# A nanobody against a bacterial T9SS type A sorting domain

The target was a bacterial T9SS type A sorting domain-containing protein, possibly just one domain of it, and the binder was a 112-residue nanobody.

Target sequence: MTYQFVPYACDSTWMITSTREIDKEKVKIYPNPTNEMVHIDGINTDVEYQLYSLSSQIIKQGTTTNKAIDLENAGFFILKVKVDGKWIIKSVVKIE

Starting design: EVQLVESGGGLVQAGGSLRLSCVASGIDEELEWMAWYRQPPGNERDWVATIYEDKTDYADSVKGRFTVSRDNAKNTLYLQMNSLEPEDTATYYCWDALYDIWGQGTLVTVSS

Modelled complex:
Amino acid sequence: MTYQFVPYACDSTWMITSTREIDKEKVKIYPNPTNEMVHIDGINTDVEYQLYSLSSQIIKQGTTTNKAIDLENAGFFILKVKVDGKWIIKSVVKIE
Amino acid sequence: EVQLVESGGGLVQAGGSLRLSCVASGIDEELEWMAWYRQPPGNERDWVATIYEDKTDYADSVKGRFTVSRDNAKNTLYLQMNSLEPEDTATYYCWDALYDIWGQGTLVTVSS
């Protein structure tokens, strides 16, 4: 790491390397936990997704609608979303 | 190119133990979500165990006997298999969720 650390502002950086890597911190799933749907913030348009159980079985997949995904059952799920050509993995919890 | 290579399979007596390894290479991100599957002779590929970040889950048939773990410094996923039974005979495959890729498999044969 380094990073040189800078916090705050400049450099480090984590920062920002001024490059094209997707900012995964910008993409957020909410509410989490949810009791109905989850919404994806940090995207400009609807995106391709795949929803999995913890047993790594695909539960549903497709393209989001209104940047949201309807979860069918309560539980812990793992969500892959494709943003700018790259998959990002997020966890999602649905409560009853 | 991302690749997964399993190893550690072999012939073992019932009641014995084996540890399988799955080495990932060619990756540009940490592999936070991986799983083991197995395909018994003449049957479909069945889920065995998953690791996602610090969470694990197991198929009922192996719970208490198998342990999945990983060593991020070596990009290696492990499956510790204890108290093996003849029904555990299968080709074991490693899977990575981010790239949706499989290894070539490693054969485990458990004799009675």

Structures and outcomes here were all computed, so the verdicts reflect predicted interfaces and not measured affinities. Numbering is sequential along each chain, with no antibody scheme.

The starting design lay across several target strands and an adjoining loop. In CDR1, Trp33 rested on the target's Tyr52, Ser56, Ile78, Lys80 and Ile89, while the binder's own Tyr52, in CDR2, covered Phe76, Ile78, Ile89 and Ser91. The binder's Tyr37, Trp47 and Thr50 hydrogen-bonded to the target's Leu54–Ser56 loop, and CDR3 reached toward Lys80 and Trp87.

## The CDRs along the target's strands

Trial 1 made the swaps K55Y/L98W. In CDR2, Lys55 had leaned on the target's Phe76, and in CDR3, Leu98 had lain against Trp87 and Ile89. The variant was a much poorer predicted binder and had no reliable placement. The larger rings may have crowded the interface, but neither could be blamed alone.

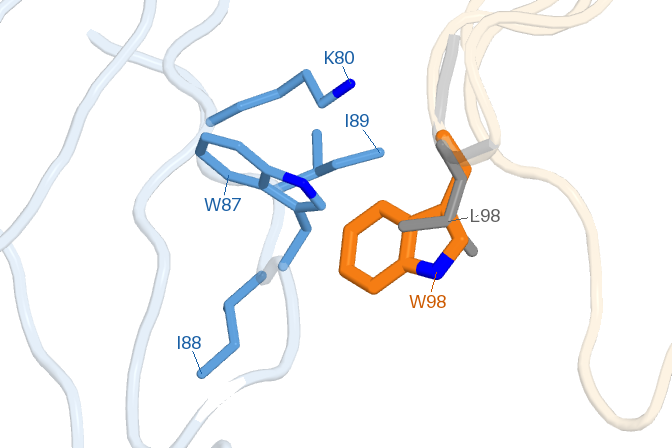
L98W overlaid on the earlier pose, with the old side chain gray, the new one orange and target Lys80, Trp87 and Ile89 blue. Here and below, any dashes link polar atoms that lie close in one sampled model; some don't hold up in repeat predictions, and the text doesn't count them.

Trial 2 tried E29D/Y52F/A97Y. Glu29 had formed salt bridges with the target's Lys24 and Lys86, the binder's Tyr52 had hydrogen-bonded to the Ser91 backbone, and Ala97 had made a backbone hydrogen bond to Lys80. This gave a better predicted binder, which became the running best. Asp29 only grazed the target's Arg20, and Phe52 kept the tyrosine's packing without its hydrogen bond. Tyr97 kept the backbone bond, packed against the target's Tyr52 and Ser56, and hydrogen-bonded to Ser56. That added contact may have offset the lost polar interactions.

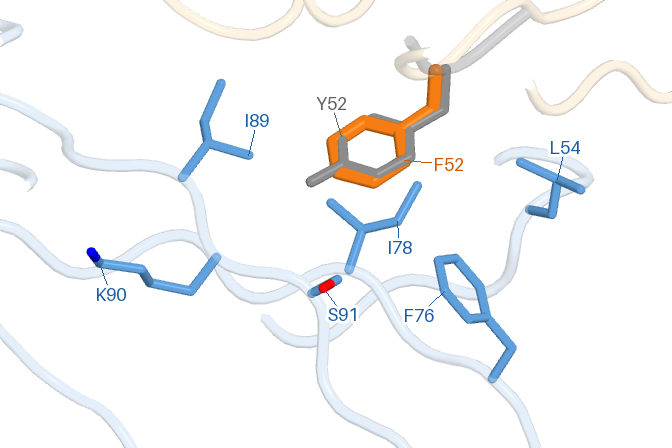
Y52F beside target Phe76, Ile78, Ile89 and Ser91.

Trial 3 introduced W33M/K55Y, where Trp33 had spanned the target's Tyr52, Ile78, Lys80 and Ile89, and Lys55 had touched Leu54 and Phe76. The result was a far poorer predicted binder. Met33 reached only Ile78, and Tyr55 only Phe76. A slender, flexible methionine probably could not cover this surface as a flat ring did.

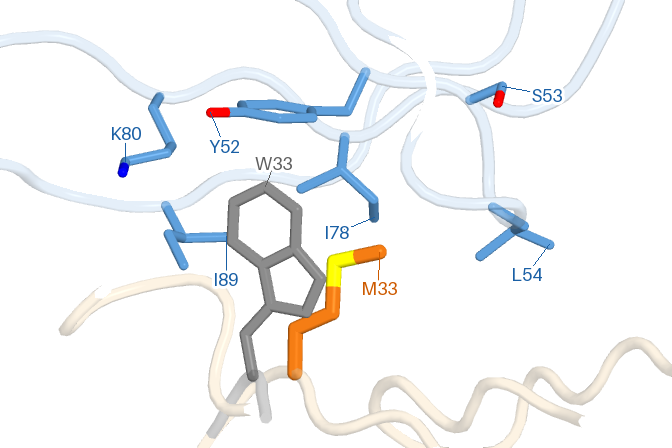
W33M with target Tyr52, Ile78, Lys80 and Ile89.

## CDR3 beside the target's Lys80 and Trp87

Trial 4 rewrote CDR3 with L98E/Y99D/D100Y. Leu98 had packed against the target's Arg20, Trp87 and Ile89, Tyr99 had met Arg20, and Asp100 had paired with Lys80. The design was a much poorer predicted binder, with no dependable pose. Putting a carboxylate against hydrophobic side chains while removing a salt bridge was a plausible cause.

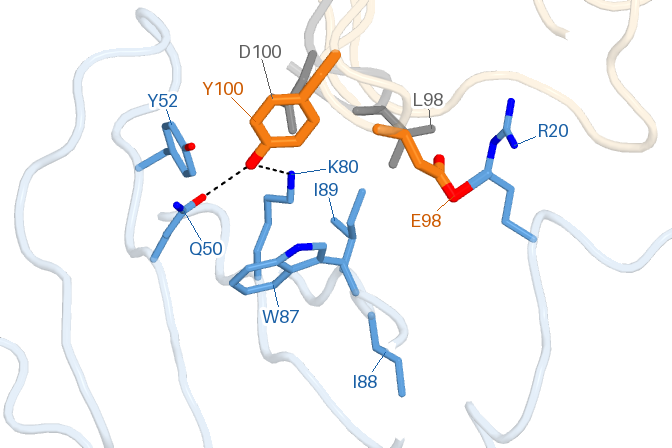
L98E and D100Y near target Arg20, Lys80, Trp87 and Ile89.

Trial 5 combined D29G/D100E. Asp29 had only brushed the target's Arg20, while Asp100 had held the salt bridge to Lys80. A better predicted binder emerged and took over as the running best. Gly29 remained marginal, whereas Glu100 kept the bridge and also packed against and hydrogen-bonded to the target's Trp87. Glutamate's extra reach may have helped in this pose, though glycine could also have relaxed CDR1.

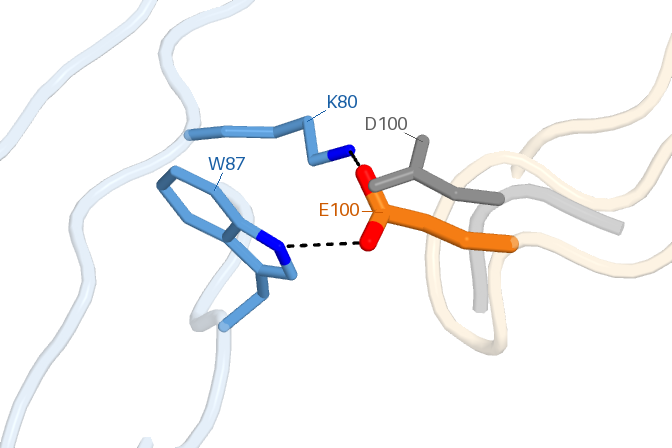
D100E beside target Lys80 and Trp87.

## The hydrophobic patch and its borders

Trial 6 applied D28G/F52L/K55F. Asp28 had touched the target's Ser18 and made a backbone hydrogen bond to Arg20, Phe52 had covered Phe76, Ile78, Ile89 and Ser91, and Lys55 had lain on Leu54 and Phe76. This was a far poorer predicted binder, and its pose shifted. Gly28 made no lasting contact, Leu52 retained only Ile78 and Ile89, and Phe55 only Leu54. Both CDR2 positions had let go of the target's Phe76, which may explain part of the drop.

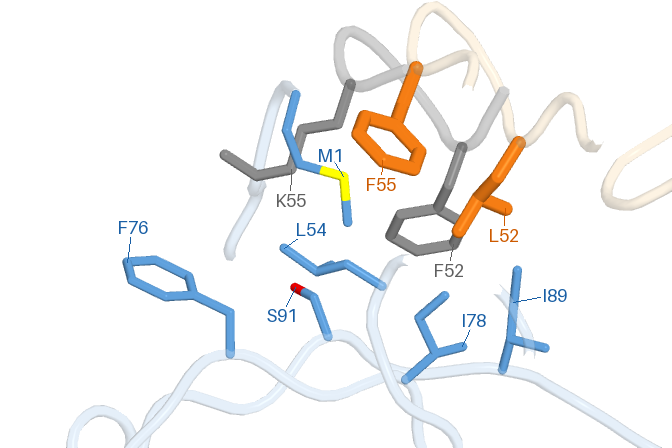
F52L and K55F with target Leu54, Phe76, Ile78 and Ile89.

Trial 7 made W33F/Y97G/E100D. Trp33 had rested on the target's Tyr52, Ile78, Lys80 and Ile89. Tyr97 had contacted the target's Tyr52, Ser56 and Lys80, and Glu100 had engaged Lys80 and Trp87. The variant was a better predicted binder and became the running best.

In its shifted pose, Phe33 lay on the target's Tyr52, Ser56, Ile78 and Ile89. Gly97 kept the backbone bond to Lys80, which needs no side chain, and Asp100 scarcely reached that lysine. The binder's Trp95 now met the target's Tyr52, while Trp47 and Thr50 gained hydrogen bonds to the target loop. Smaller side chains may have let the surfaces settle together, although no swap was isolated.

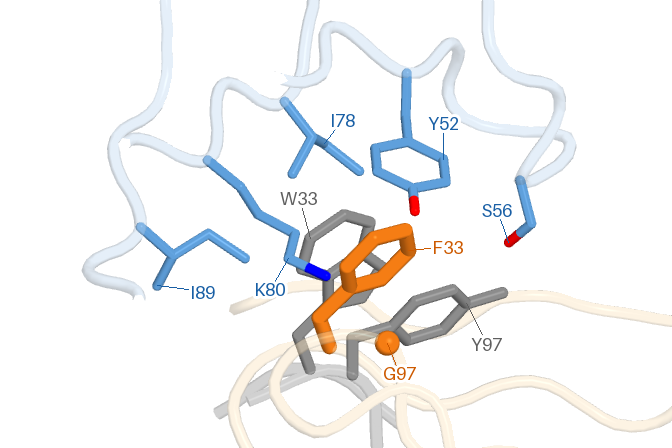
W33F and Y97G with target Tyr52, Ser56, Ile78, Lys80 and Ile89.

Trial 8 tested D28L/F33K/T50P. Asp28 had no persistent partner by now, Phe33 had occupied the patch around the target's Ile78, and Thr50 had hydrogen-bonded to Ser56 and the Leu54 backbone. The swaps produced a much poorer predicted binder that could not be placed with confidence. Lysine brought charge to a largely nonpolar surface and proline removed threonine's hydroxyl, so either could have been responsible.

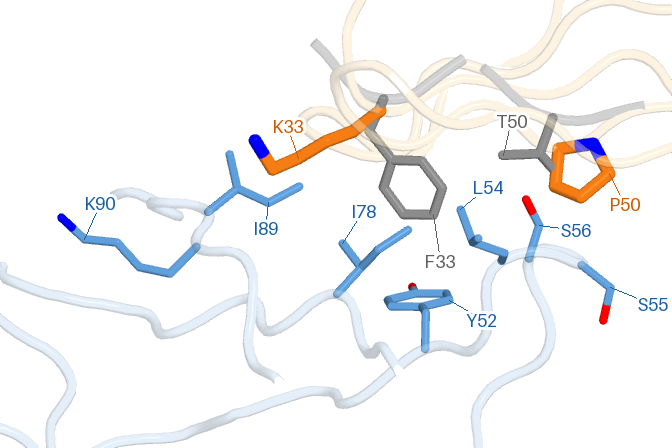
F33K and T50P overlaid on the earlier pose, near target Tyr52, Leu54, Ser56 and Ile78.

In trial 9 the swaps were F33E/G97S/D100S. Phe33 had packed on the target's Tyr52, Ser56, Ile78 and Ile89, Gly97 had bonded to Lys80 through its backbone, and Asp100 had grazed Lys80. It was a far poorer predicted binder, with an uncertain pose. The cost of burying a carboxylate against isoleucines seemed the likeliest reason.

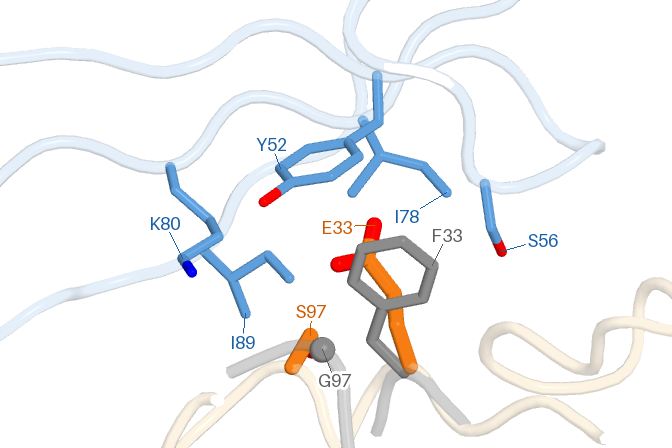
F33E and G97S overlaid on the earlier pose, near target Tyr52, Ile78, Lys80 and Ile89.

Trial 10 paired T50S/L98Y. Thr50 had packed on the target's Leu54 and hydrogen-bonded to that loop, while Leu98 had touched Trp87 and made a backbone bond to Lys80. The variant was about as good a predicted binder, and the running best stood. Ser50 kept the hydrogen bonds but lost the packing. Tyr98 added contacts with the target's Arg20 and Ile89 and a hydrogen bond to the Trp87 backbone, while Phe33 slipped off Ile89. Gains and losses may have cancelled.

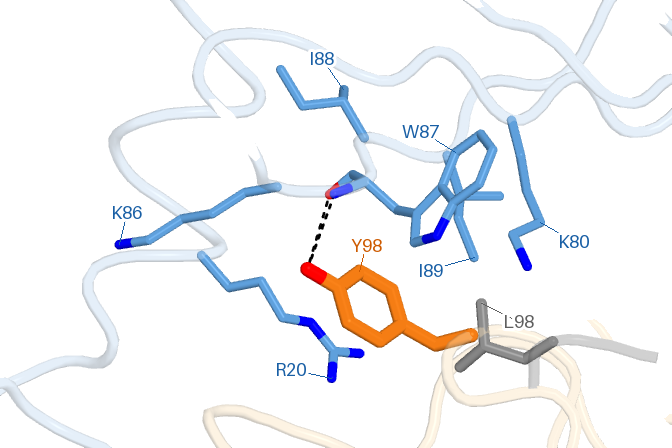
L98Y with target Arg20, Lys80, Trp87 and Ile89.

## CDR1 and CDR2 over the target's isoleucines

Trial 11 introduced F33P/K55Y, replacing the ring over the target's Ile78 and Ile89 and the lysine against Leu54 and Phe76. A much poorer predicted binder resulted, without a trustworthy pose. Proline offered little surface and may have distorted CDR1, though the tyrosine could have contributed.

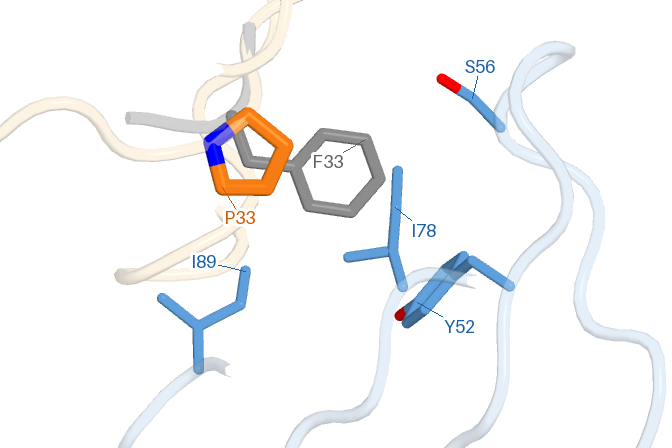
F33P overlaid on the earlier pose, with target Tyr52, Ser56, Ile78 and Ile89.

Trial 12 used F33Q/K55F at those positions, where Phe33 had covered the target's isoleucines and Lys55 had flanked Leu54 and Phe76. This too was a far poorer predicted binder with no settled placement. Glutamine is uncharged, which suggested that avoiding charge at 33 was not enough, although the second swap clouded that reading.

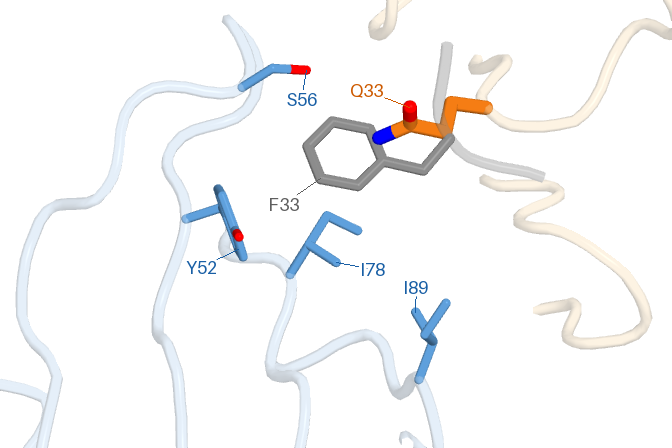
F33Q with target Tyr52, Ser56, Ile78 and Ile89.

Trial 13 made E32V/F52P. Glu32 had leaned on the target's Ile89, and Phe52 had stretched from Phe76 to Ser91. The pair gave a much poorer predicted binder, and no convincing pose was found. Proline probably could not replace the ring's coverage and may have disturbed the CDR2 backbone.

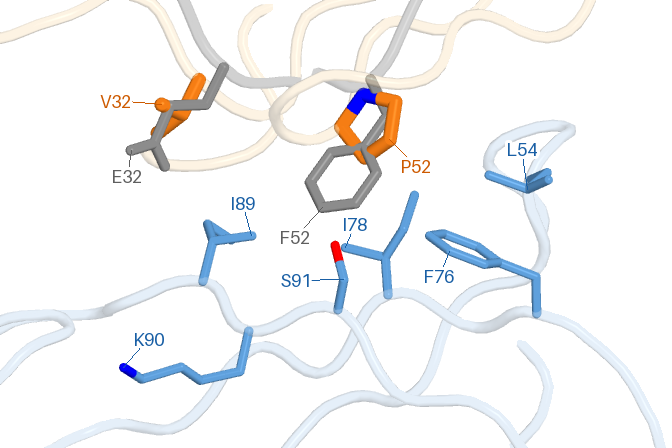
F52P and E32V near target Phe76, Ile78, Ile89 and Ser91.

Trial 14 brought together T50S/D57P/G97F. Thr50 and Asp57 had both contacted the target's Leu54, and Gly97 had made its backbone bond to Lys80. The design was a far poorer predicted binder. Ser50 lost its bond to the target's Ser56, while Pro57 still touched Leu54. Phe97 spread over the target's Tyr52, Ile78, Lys80 and Ile89, and Phe33 came off Tyr52, Ser56 and Ile89. A ring at 97 had been accepted earlier, but here it apparently competed with Phe33 for the same surface.

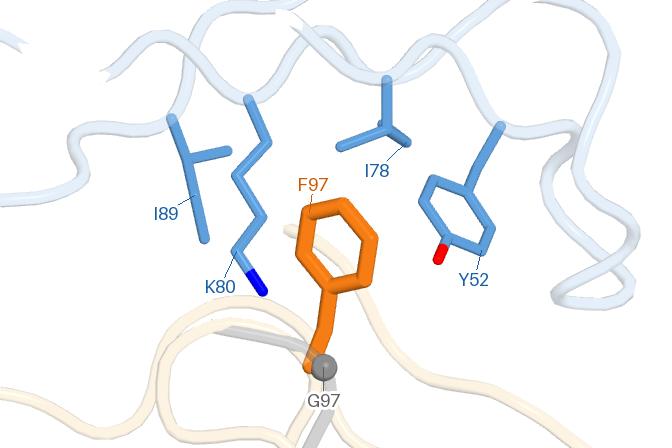
G97F with target Tyr52, Ile78, Lys80 and Ile89.

Trial 15 tried F33R/D57S, at the ring over the target's Tyr52 and isoleucines and the aspartate against Leu54. The outcome was a much poorer predicted binder whose position was unresolved. Arginine's charge probably suited neither the nonpolar patch nor the target's nearby Lys80.

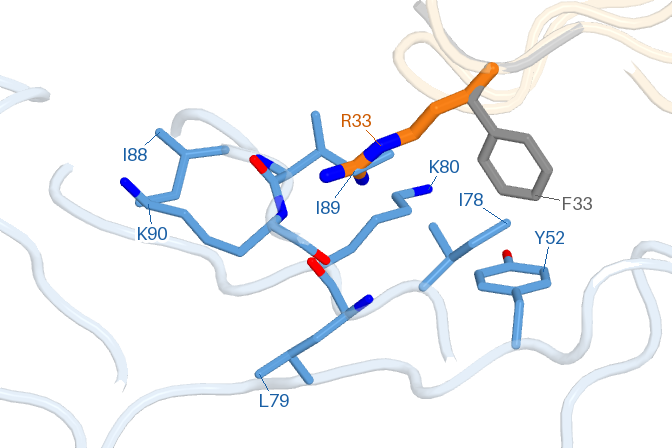
F33R overlaid on the earlier pose, near target Tyr52, Ile78, Lys80 and Ile89.

Trial 16 restored three starting residues with F33W/F52Y/G97A. The phenylalanines had shared the target's Ile78 and Ile89, and Gly97 had bonded to Lys80. This made a far poorer predicted binder. Yet Trp33 and the binder's Tyr52 kept the packing and added hydrogen bonds to the target's Ser56 and Ser91 backbone, and Ala97 kept its bond. Trp95 lost the target's Tyr52, and Leu98 its backbone bond to Lys80. The contacts did not readily explain so large a drop, but the smaller residues may have fitted better as a set.

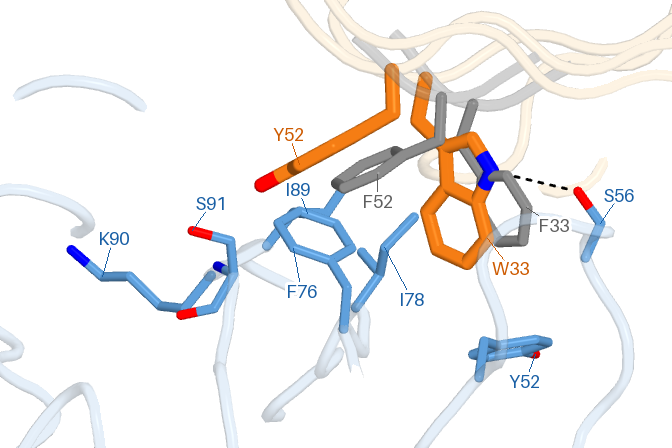
F33W and F52Y with target Ser56, Phe76, Ile78, Ile89 and Ser91.

## Around the target's Leu54 and Phe76

Trial 17 combined D57F/W95M. Asp57 had touched the target's Leu54, and Trp95 had packed against Tyr52 and Ser56. The variant proved a much poorer predicted binder. Phe57 reached both Leu54 and Phe76, but Met95 merely brushed Ser56, and the binder's Thr50 and Lys55 no longer packed on Leu54. The added contact probably could not repay those losses.

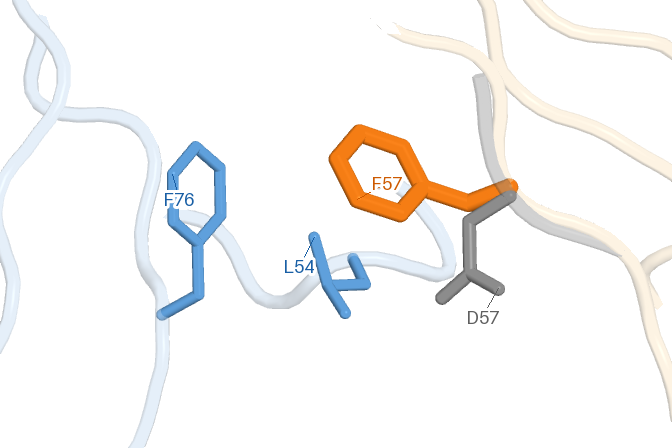
D57F beside target Leu54 and Phe76, with the old binder overlaid on the new pose.

Trial 18 applied F52L/D100E. Phe52 had covered the target's Phe76, Ile78, Ile89 and Ser91, while Asp100 had hardly met Lys80. It was a far poorer predicted binder. Glu100 regained the salt bridge and hydrogen-bonded to the target's Tyr52, but Leu52 held only Ile78 and Ser91. Since glutamate had been accepted at 100 before, losing the ring was the likelier cause.

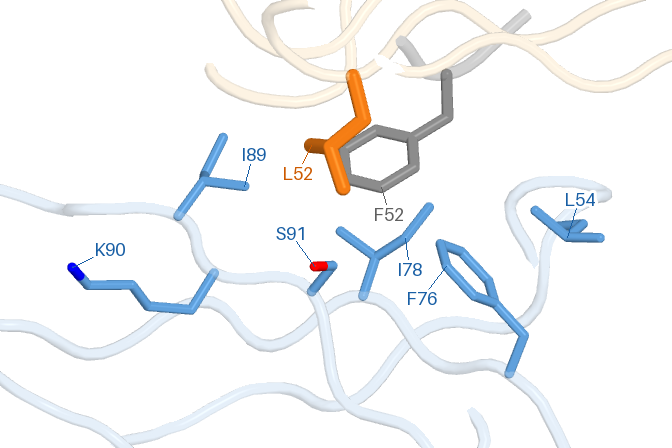
F52L with target Phe76, Ile78, Ile89 and Ser91.

Trial 19 made F52I/G97A, changing the ring against the target's Phe76 and isoleucines and the glycine bonded to Lys80. These swaps gave a much poorer predicted binder with no credible pose. Branched isoleucine probably lacked the ring's flat surface and reach, although alanine's methyl group may also have mattered.

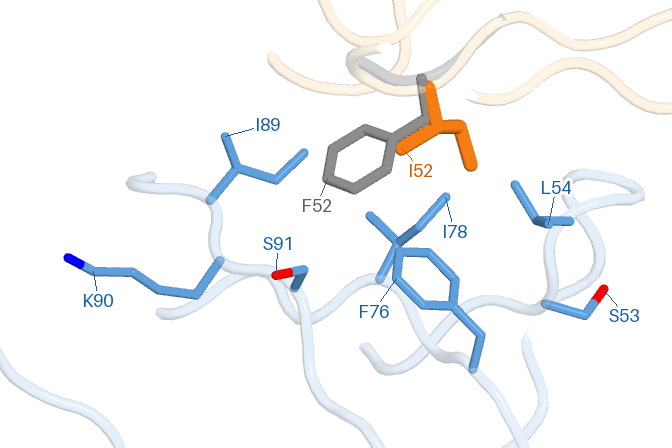
F52I overlaid on the earlier pose, near target Phe76, Ile78, Ile89 and Ser91.

## The interface as a whole

The best design overall came from trial 7 and differed from the start by E29G/W33F/Y52F/A97G. It was a far better predicted binder than the starting design, and its interface was modelled with confidence.

Final design: EVQLVESGGGLVQAGGSLRLSCVASGIDGELEFMAWYRQPPGNERDWVATIFEDKTDYADSVKGRFTVSRDNAKNTLYLQMNSLEPEDTATYYCWDGLYDIWGQGTLVTVSS

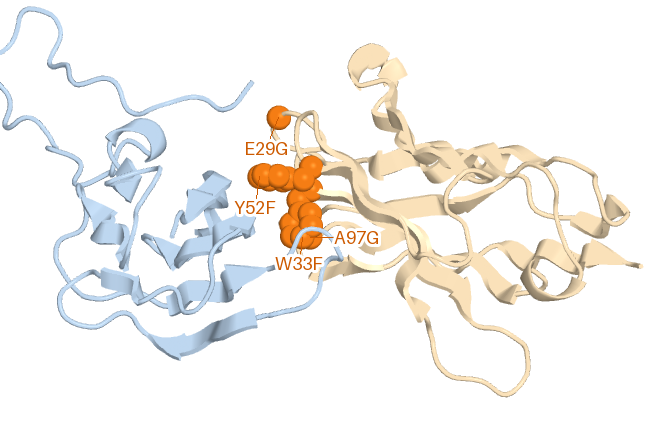
The final complex, with the target pale blue, the binder pale orange and the side chains that differ from the start as orange spheres.

The predictions favored aromatic rings at binder positions 33 and 52, best as phenylalanines alongside Gly97. Together the rings covered the target's Ile78 and Ile89, with Phe33 extending to Tyr52 and Ser56, and Phe52 to Phe76 and Ser91. Around them, the favored binder used Tyr37, Trp47 and a small hydroxyl side chain at 50 to hydrogen-bond to the target's Leu54–Ser56 loop, with Trp95 packed alongside. The backbone at 97 and 98 held the target's Lys80, and leucine or tyrosine at 98 covered Trp87. Salt bridges from binder positions 29 and 100 appeared dispensable.

Because swaps always came in groups, the warnings apply to combinations. The predictions disfavored every design with a nonaromatic residue at 33 or 52, an aromatic in place of Lys55, or proline in the contacting positions tried. They also disfavored a design whose ring at 97 displaced Phe33, and extra hydrogen bonds did not compensate where the packing fitted less well.